# Substitutions in a nanobody modelled against an oyster Kazal-like protein

The starting design was a 121-residue nanobody (VHH) directed at a Kazal-like domain-containing protein from oysters (Ostreidae). All structures and outcomes here were computed rather than measured, so every statement about binding is a prediction from a modelled interface.

Target sequence: MKTAFIFIVLFAYVCCVDQSTHCNMVCPMSWIPLCGSDGHTYSNECELRVTNCLQKSNIVKVRSGTCDTDTVG

Starting nanobody: QVQLQESGGGLVQAGGSLRLSCAASGRISRIYRMGWYRQAPGKERELVATIKGSGITIYADSVRGRFTIARDNAKNTVYLQMNSLNPEDTAVYYCNAGVRLEDSDDEGMYWGQGTQVTVSS

Modelled complex:
Amino acid sequence: MKTAFIFIVLFAYVCCVDQSTHCNMVCPMSWIPLCGSDGHTYSNECELRVTNCLQKSNIVKVRSGTCDTDTVG
Amino acid sequence: QVQLQESGGGLVQAGGSLRLSCAASGRISRIYRMGWYRQAPGKERELVATIKGSGITIYADSVRGRFTIARDNAKNTVYLQMNSLNPEDTAVYYCNAGVRLEDSDDEGMYWGQGTQVTVSS
């Protein structure tokens, strides 16, 4: 009884939380730009990680600095 | 010199809506991204929404489905439509923009002064 109850509560908690992506939205306010593999400029590595978390994507840094060919200003 | 001018904040009852605006002015050759952050009393400043130059948008989970970020490229202006507001949305909202300056190759991120949004229960 106790063990089954504890298991059910923990399992239900994990199941509900697993439906949402828990992305930490706290980022530095610094400008340390990088160019992502998607061709977009990110203000810092935190913004890239948050973007990947929220979109469930795998964008990687291809170089430091802005994308010279970022197509829309 | 880049200036970000925010407007649209204020007091609203829970369930209500507000639209924030942020216009970027100055000698800007390119805007790489614009976005909104917020800081509630006693909390760290957190990202709310961003829009890239391409139009790709990113939202915090806490605002997804309620807030919409949009950009007017002709005016270098970004908007945040906030619907279904609740007291937890009470904060100072800050606009920011990552830009390249026209007169130099310097790049930087600029911040607005912040605009207060207060949602009463």

Residues are numbered sequentially along each chain, not by an antibody scheme, and substitutions always refer to the nanobody.

The nanobody sat with framework residues E44 to L47, A60 and W111 against the target's loop residues M25, V26 and M29. Its CDR2 lay across the target's H40–Y42 strand and neighbouring helix, while CDR1 and CDR3 met around target W31 and T66. Nanobody R33 and K52 both formed salt bridges with target E47. Each round was built on, and compared with, the parent sequence, meaning the best design so far.

## Round 1

Y59→F + E107→R underperformed the parent sequence in silico and gave no reliable pose. In CDR2, Y59 had only grazed target L54, whereas E107 in CDR3 had packed against target W31 and T66 and hydrogen-bonded to T66. Replacing that acceptor with a long cation may have disrupted the bond, although the substitutions were not tested separately.

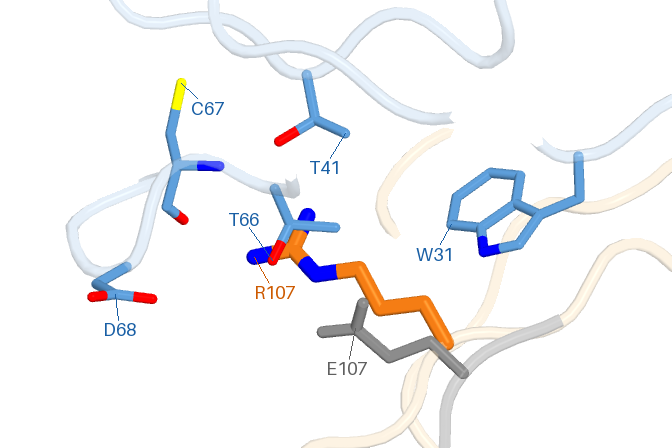
E107→R, overlaid on the earlier pose near target W31, T66 and D68, with the old side chain gray, the new one orange and target residues blue. The close-ups each come from a single predicted structure, whose polar contacts are dashed; the text counts only contacts that most of the models share.

## Round 2

With G98→F, the design underperformed in silico. This CDR3 glycine had made only marginal contact with target W31, and the variant could not be placed with confidence. A rigid benzyl group may have been the wrong shape for the space.

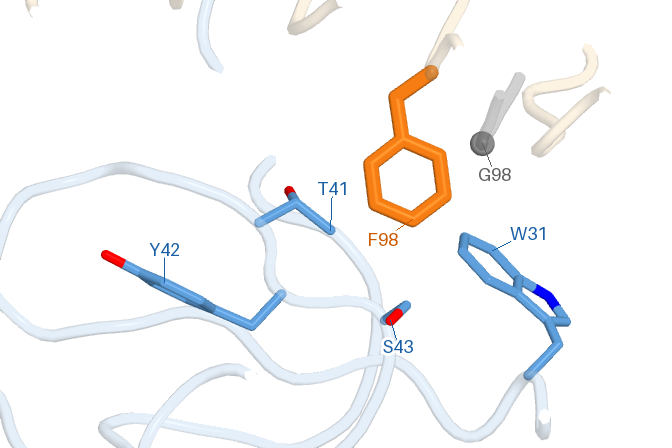
G98→F beside target W31, T41, Y42 and S43.

## Round 3

K52→Y underperformed in silico. The CDR2 lysine had hydrogen-bonded to the backbone of target T41, packed against Y42 and paired with E47. No dependable pose emerged for tyrosine, whose long, stiff side chain perhaps fitted poorly against the strand.

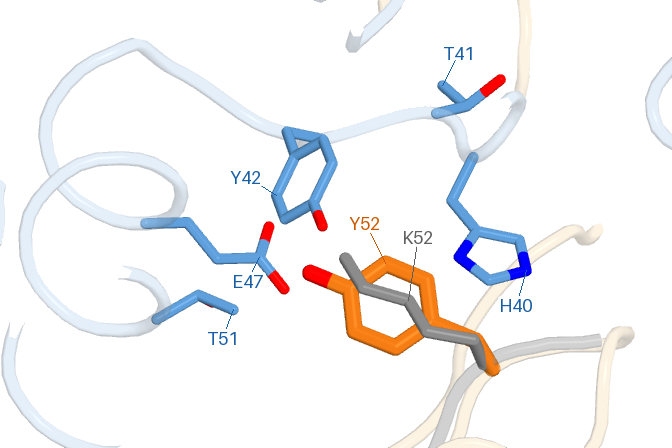
K52→Y, overlaid on the earlier pose near target H40, Y42 and E47.

## Round 4

The pair I58→N + G98→V underperformed in silico, leaving the pose uncertain. In CDR2, I58 had rested on the target helix at T51 and Q55. Asparagine offered less nonpolar surface there, while valine put a branched side chain near target W31. Either could have been responsible.

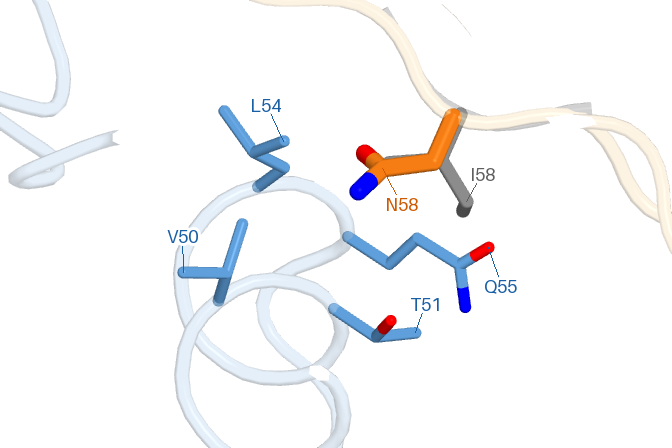
I58→N, overlaid on the earlier pose near target T51, L54 and Q55.

## Round 5

In CDR1, I31→G + Y32→W underperformed in silico. I31 had no persistent target contact, but Y32 had nestled against target W31, T41 and T66. With no trustworthy pose for the variant, crowding by the larger indole and loosening of the loop by glycine both remained plausible.

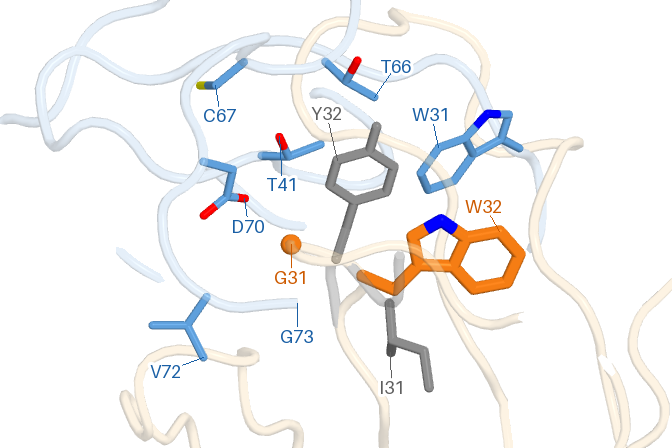
I31→G + Y32→W, overlaid on the earlier pose near target W31, T41 and T66.

## Round 6

R30→N + I56→L performed about level with the parent sequence in silico and was not kept. In CDR1, R30's hydrogen bond to the backbone of target D70 gave way to asparagine packing against T71. In CDR2, leucine lay against target H40 as isoleucine had, consistent with their similar size and hydrophobicity.

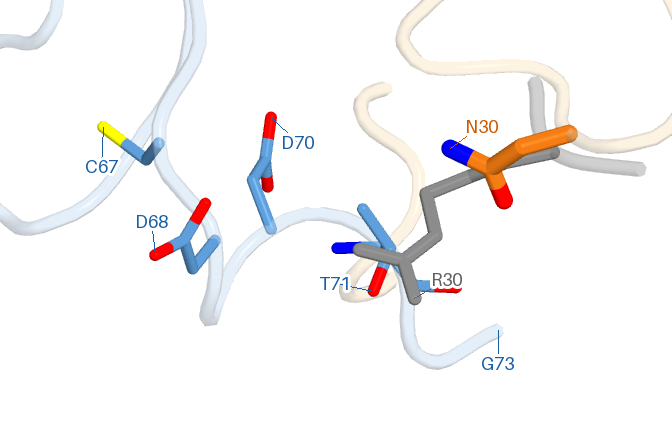
R30→N near target D68, D70 and T71.

## Round 7

The variant G53→S + M109→N underperformed in silico and lacked a convincing pose. G53 in CDR2 had merely brushed target V72 and G73, while M109 in CDR3 had covered target M29, S30 and W31. A short amide probably suited that largely nonpolar patch less well, though serine may also have strained CDR2.

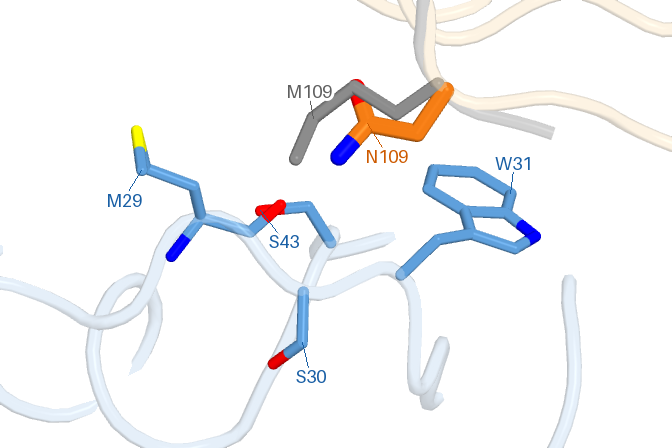
M109→N, overlaid on the earlier pose near target M29, S30 and W31.

## Round 8

S54→D + G98→M outperformed the parent sequence in silico and replaced it. In CDR2, D54 kept serine's hydrogen bond to target H40 and added packing against it. M98 reached target W31, T41, Y42 and S43, suggesting that a flexible chain could settle where phenylalanine had not.

Nanobody K52 gained packing on target H40 but lost its T41 hydrogen bond and E47 salt bridge, and nanobody I56 slipped off H40. The design improved despite those losses, though this round could not apportion the credit.

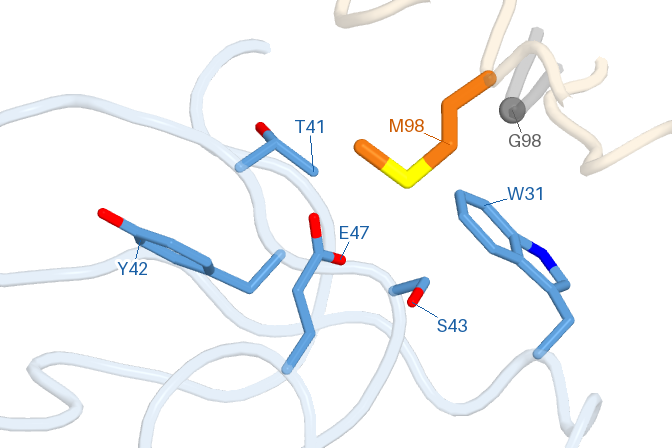
G98→M among target W31, T41, Y42 and S43.

## Round 9

Against the new parent sequence, R30→K + R33→Y underperformed in silico. These CDR1 arginines had formed salt bridges, R30 with target D68 and R33 with target E47. Lysine kept the charge with shorter reach, whereas tyrosine exchanged it for a bulky ring. Without a reliable pose, their effects could not be separated.

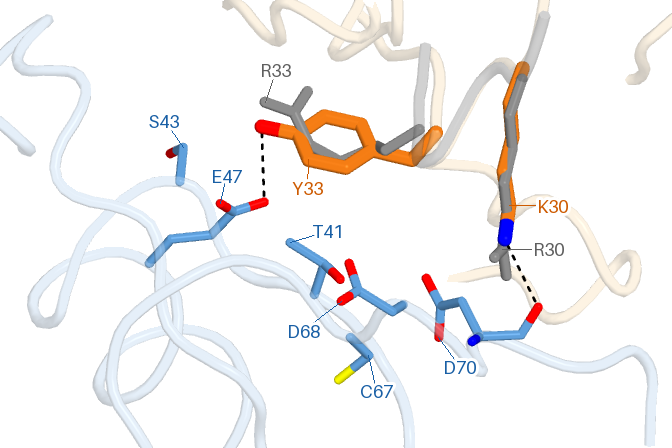
R30→K + R33→Y near target S43, E47 and D68.

## Round 10

On its own, R33→F underperformed by a wide margin in silico, and no credible pose was found. Phenylalanine could not reproduce the salt bridge to target E47, and its ring may also have lacked room in this parent sequence.

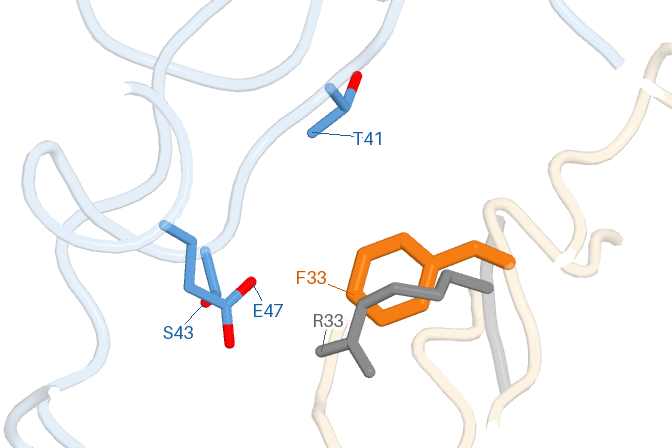
R33→F near target T41, S43 and E47.

## Round 11

K52→H outperformed in silico and was carried forward. Lysine had packed against target H40 and Y42, while histidine touched only H40, so the gain appeared to arise elsewhere. Nanobody Y32 acquired a hydrogen bond to target T66, and framework Y37 now packed against and hydrogen-bonded to target E47. Nanobody R33 lost its packing on E47 but kept the salt bridge. The compact imidazole may have let the surfaces settle differently.

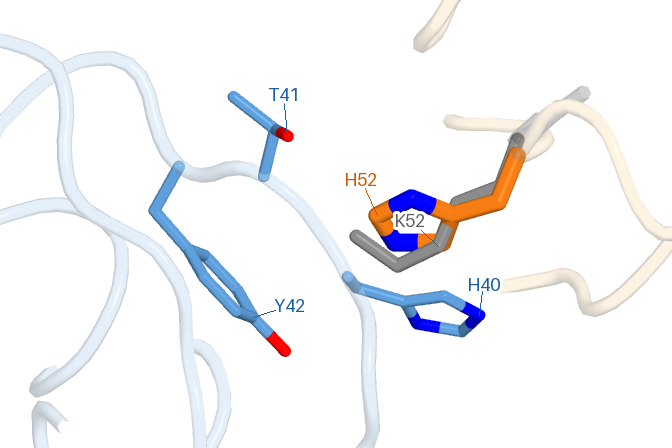
K52→H beside target H40, T41 and Y42.

## Round 12

Combining R33→F + E107→T gave a design that greatly underperformed in silico, with no secure pose. The salt bridge from R33 to target E47 was removed, and threonine was probably too short to preserve E107's hydrogen bond and packing with target T66. The individual costs were unresolved.

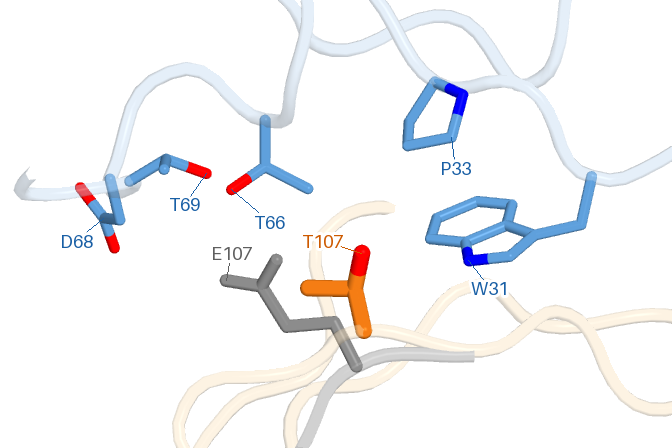
E107→T, overlaid on the earlier pose near target W31, T66 and D68.

## Round 13

R33→F + I56→P underperformed severely in silico. Besides losing the charge that paired with target E47, it replaced an isoleucine resting on target H40 with proline, which restricts the backbone and could have distorted CDR2. The pose was too uncertain to confirm this.

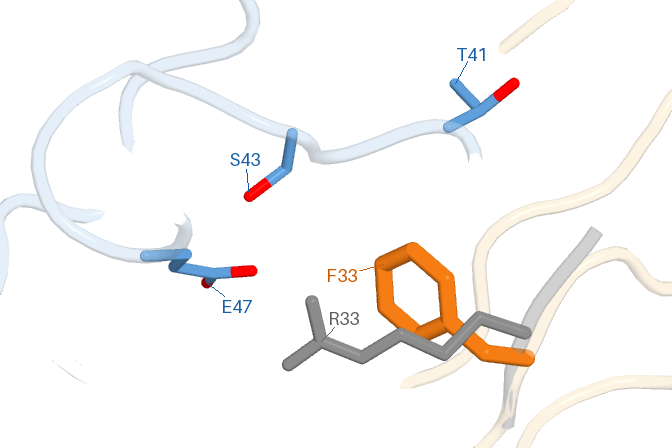
R33→F near target T41, S43 and E47.

## Round 14

The reversion M98→G underperformed in silico. Methionine's packing across target W31, T41, Y42 and S43 shrank to a glancing touch on W31, and nanobody Y37 lost its packing on target E47. New contacts from nanobody R33, H52 and E107, to target S43, Y42 and W31 respectively, apparently did not compensate. In this background, methionine was useful, probably because it filled that space.

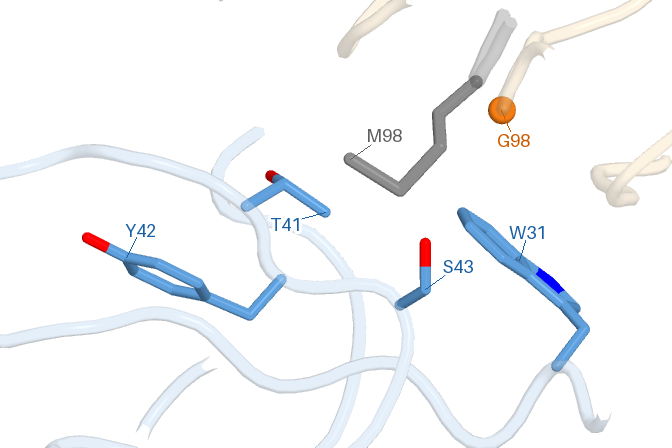
M98→G beside target W31, T41, Y42 and S43.

## Round 15

Together, R33→F + M98→G outperformed the parent sequence in silico, and both were retained. F33 gave up the salt bridge with target E47 and packed against W31 and S43, part of the surface M98 had covered. Nanobody H52 gained packing on target Y42, while the backbone of nanobody E107 lost a hydrogen bond to target W31.

Every earlier F33 variant had carried M98, and removing M98 alone had been unfavourable. The likely explanation was competition for one space: glycine made room for the ring, and the ring filled the vacancy. The salt bridge was dispensable in this combination.

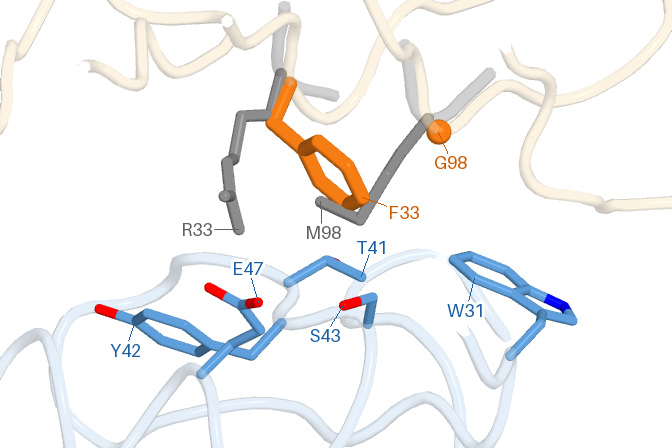
R33→F + M98→G near target W31, S43 and E47.

## Round 16

The CDR2 pair D54→F + I56→E underperformed in silico. F54 lay against target V72, abandoning aspartate's hydrogen bond and packing with H40. E56 did hydrogen-bond to H40 while still packing against it, but nanobody I58 lost contact with target Q55. Moving the acid along the loop apparently did not reproduce the earlier fit.

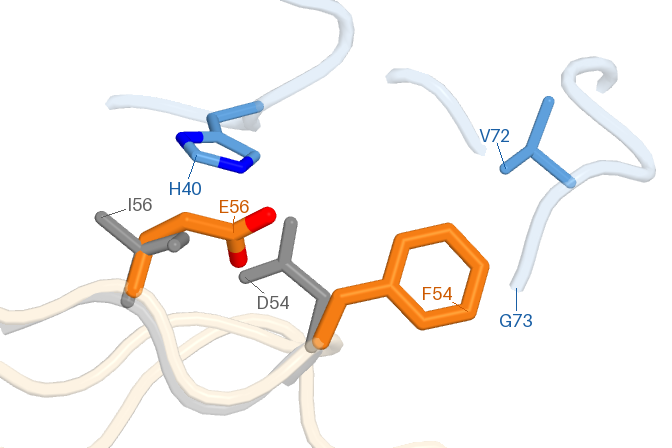
D54→F + I56→E near target H40, V72 and G73.

## Round 17

Though conservative, D54→N + E107→D underperformed in silico. N54 still packed against target H40 but lost the hydrogen bond. The shorter D107 kept its packing on target T66, but lost that hydrogen bond and instead bonded to and packed against W31. Nanobody Y32 gained a hydrogen bond to target D68. The original pairings may have had better geometry, but the contacts alone did not explain the decline.

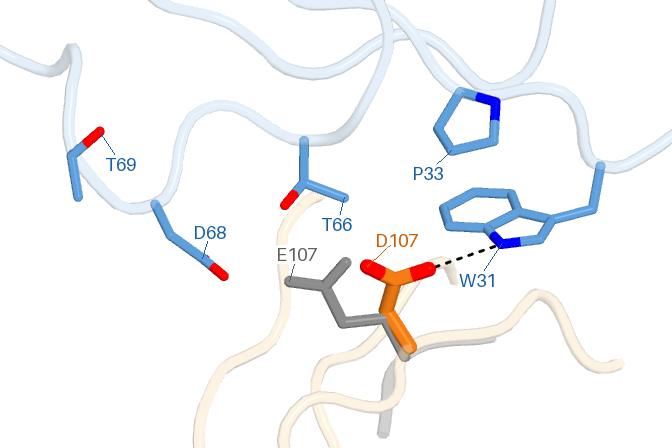
E107→D near target W31, T66 and D68.

## Round 18

In CDR3, G98→S + R100→H underperformed heavily in silico and yielded no reliable pose. R100 had formed a salt bridge with target D68, which a shorter, mostly neutral histidine was unlikely to sustain. Serine may also have crowded nanobody F33 beside target W31. Neither effect was isolated.

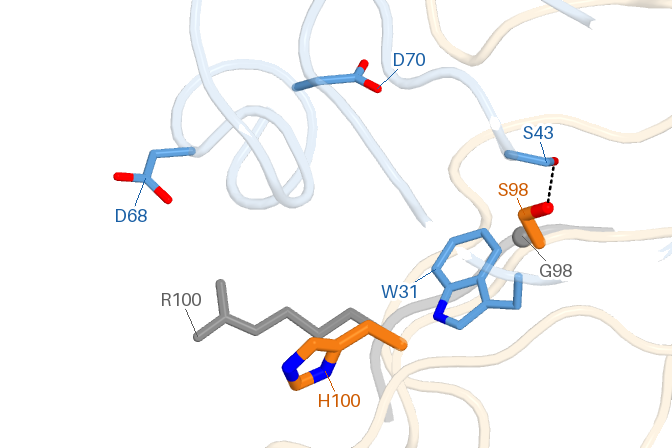
G98→S + R100→H near target W31, S43 and D68.

## The final design

The best design came from round 15. It carried R33→F + K52→H + S54→D, with position 98 restored to glycine. It far outperformed the starting design in silico, and its interface was predicted with confidence.

Final nanobody: QVQLQESGGGLVQAGGSLRLSCAASGRISRIYFMGWYRQAPGKERELVATIHGDGITIYADSVRGRFTIARDNAKNTVYLQMNSLNPEDTAVYYCNAGVRLEDSDDEGMYWGQGTQVTVSS

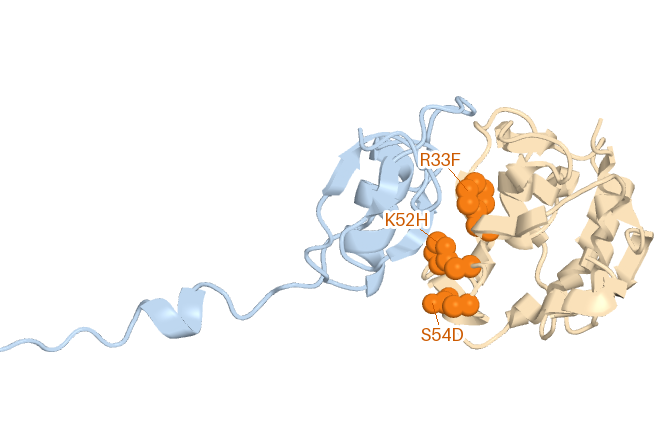
The final complex, with the target pale blue, the nanobody pale orange and side chains that differ from the start as orange spheres.

## What the predictions favour against this target

The predictions favoured a single hydrophobic side chain against target W31 and S43, best supplied by nanobody F33 with glycine at 98. M98 served when position 33 was arginine. Combining F33 with M98, or leaving the space unfilled, was disfavoured.

Around target H40 and Y42, the preferred nanobody residues were a compact histidine at 52, a hydrogen-bonding aspartate at 54 and an aliphatic side chain at 56. Tyrosine at 52 fared poorly. On the target helix, nanobody I58 packed against T51, L54 and Q55, and Y37 hydrogen-bonded to E47 without needing a salt bridge.

Target T66 took hydrogen bonds from nanobody Y32 and E107, and target D68 paired with R30 and R100. Nanobody M109 covered target M29 and W31. Variants that shortened or reversed the acid at 107, enlarged Y32, replaced R100, or made 58 or 109 polar all underperformed, although each carried a second substitution. Finally, nanobody framework residues E44 to L47 and W111 lay against target M25, V26 and M29 in both the starting and final models, but no substitution tested them.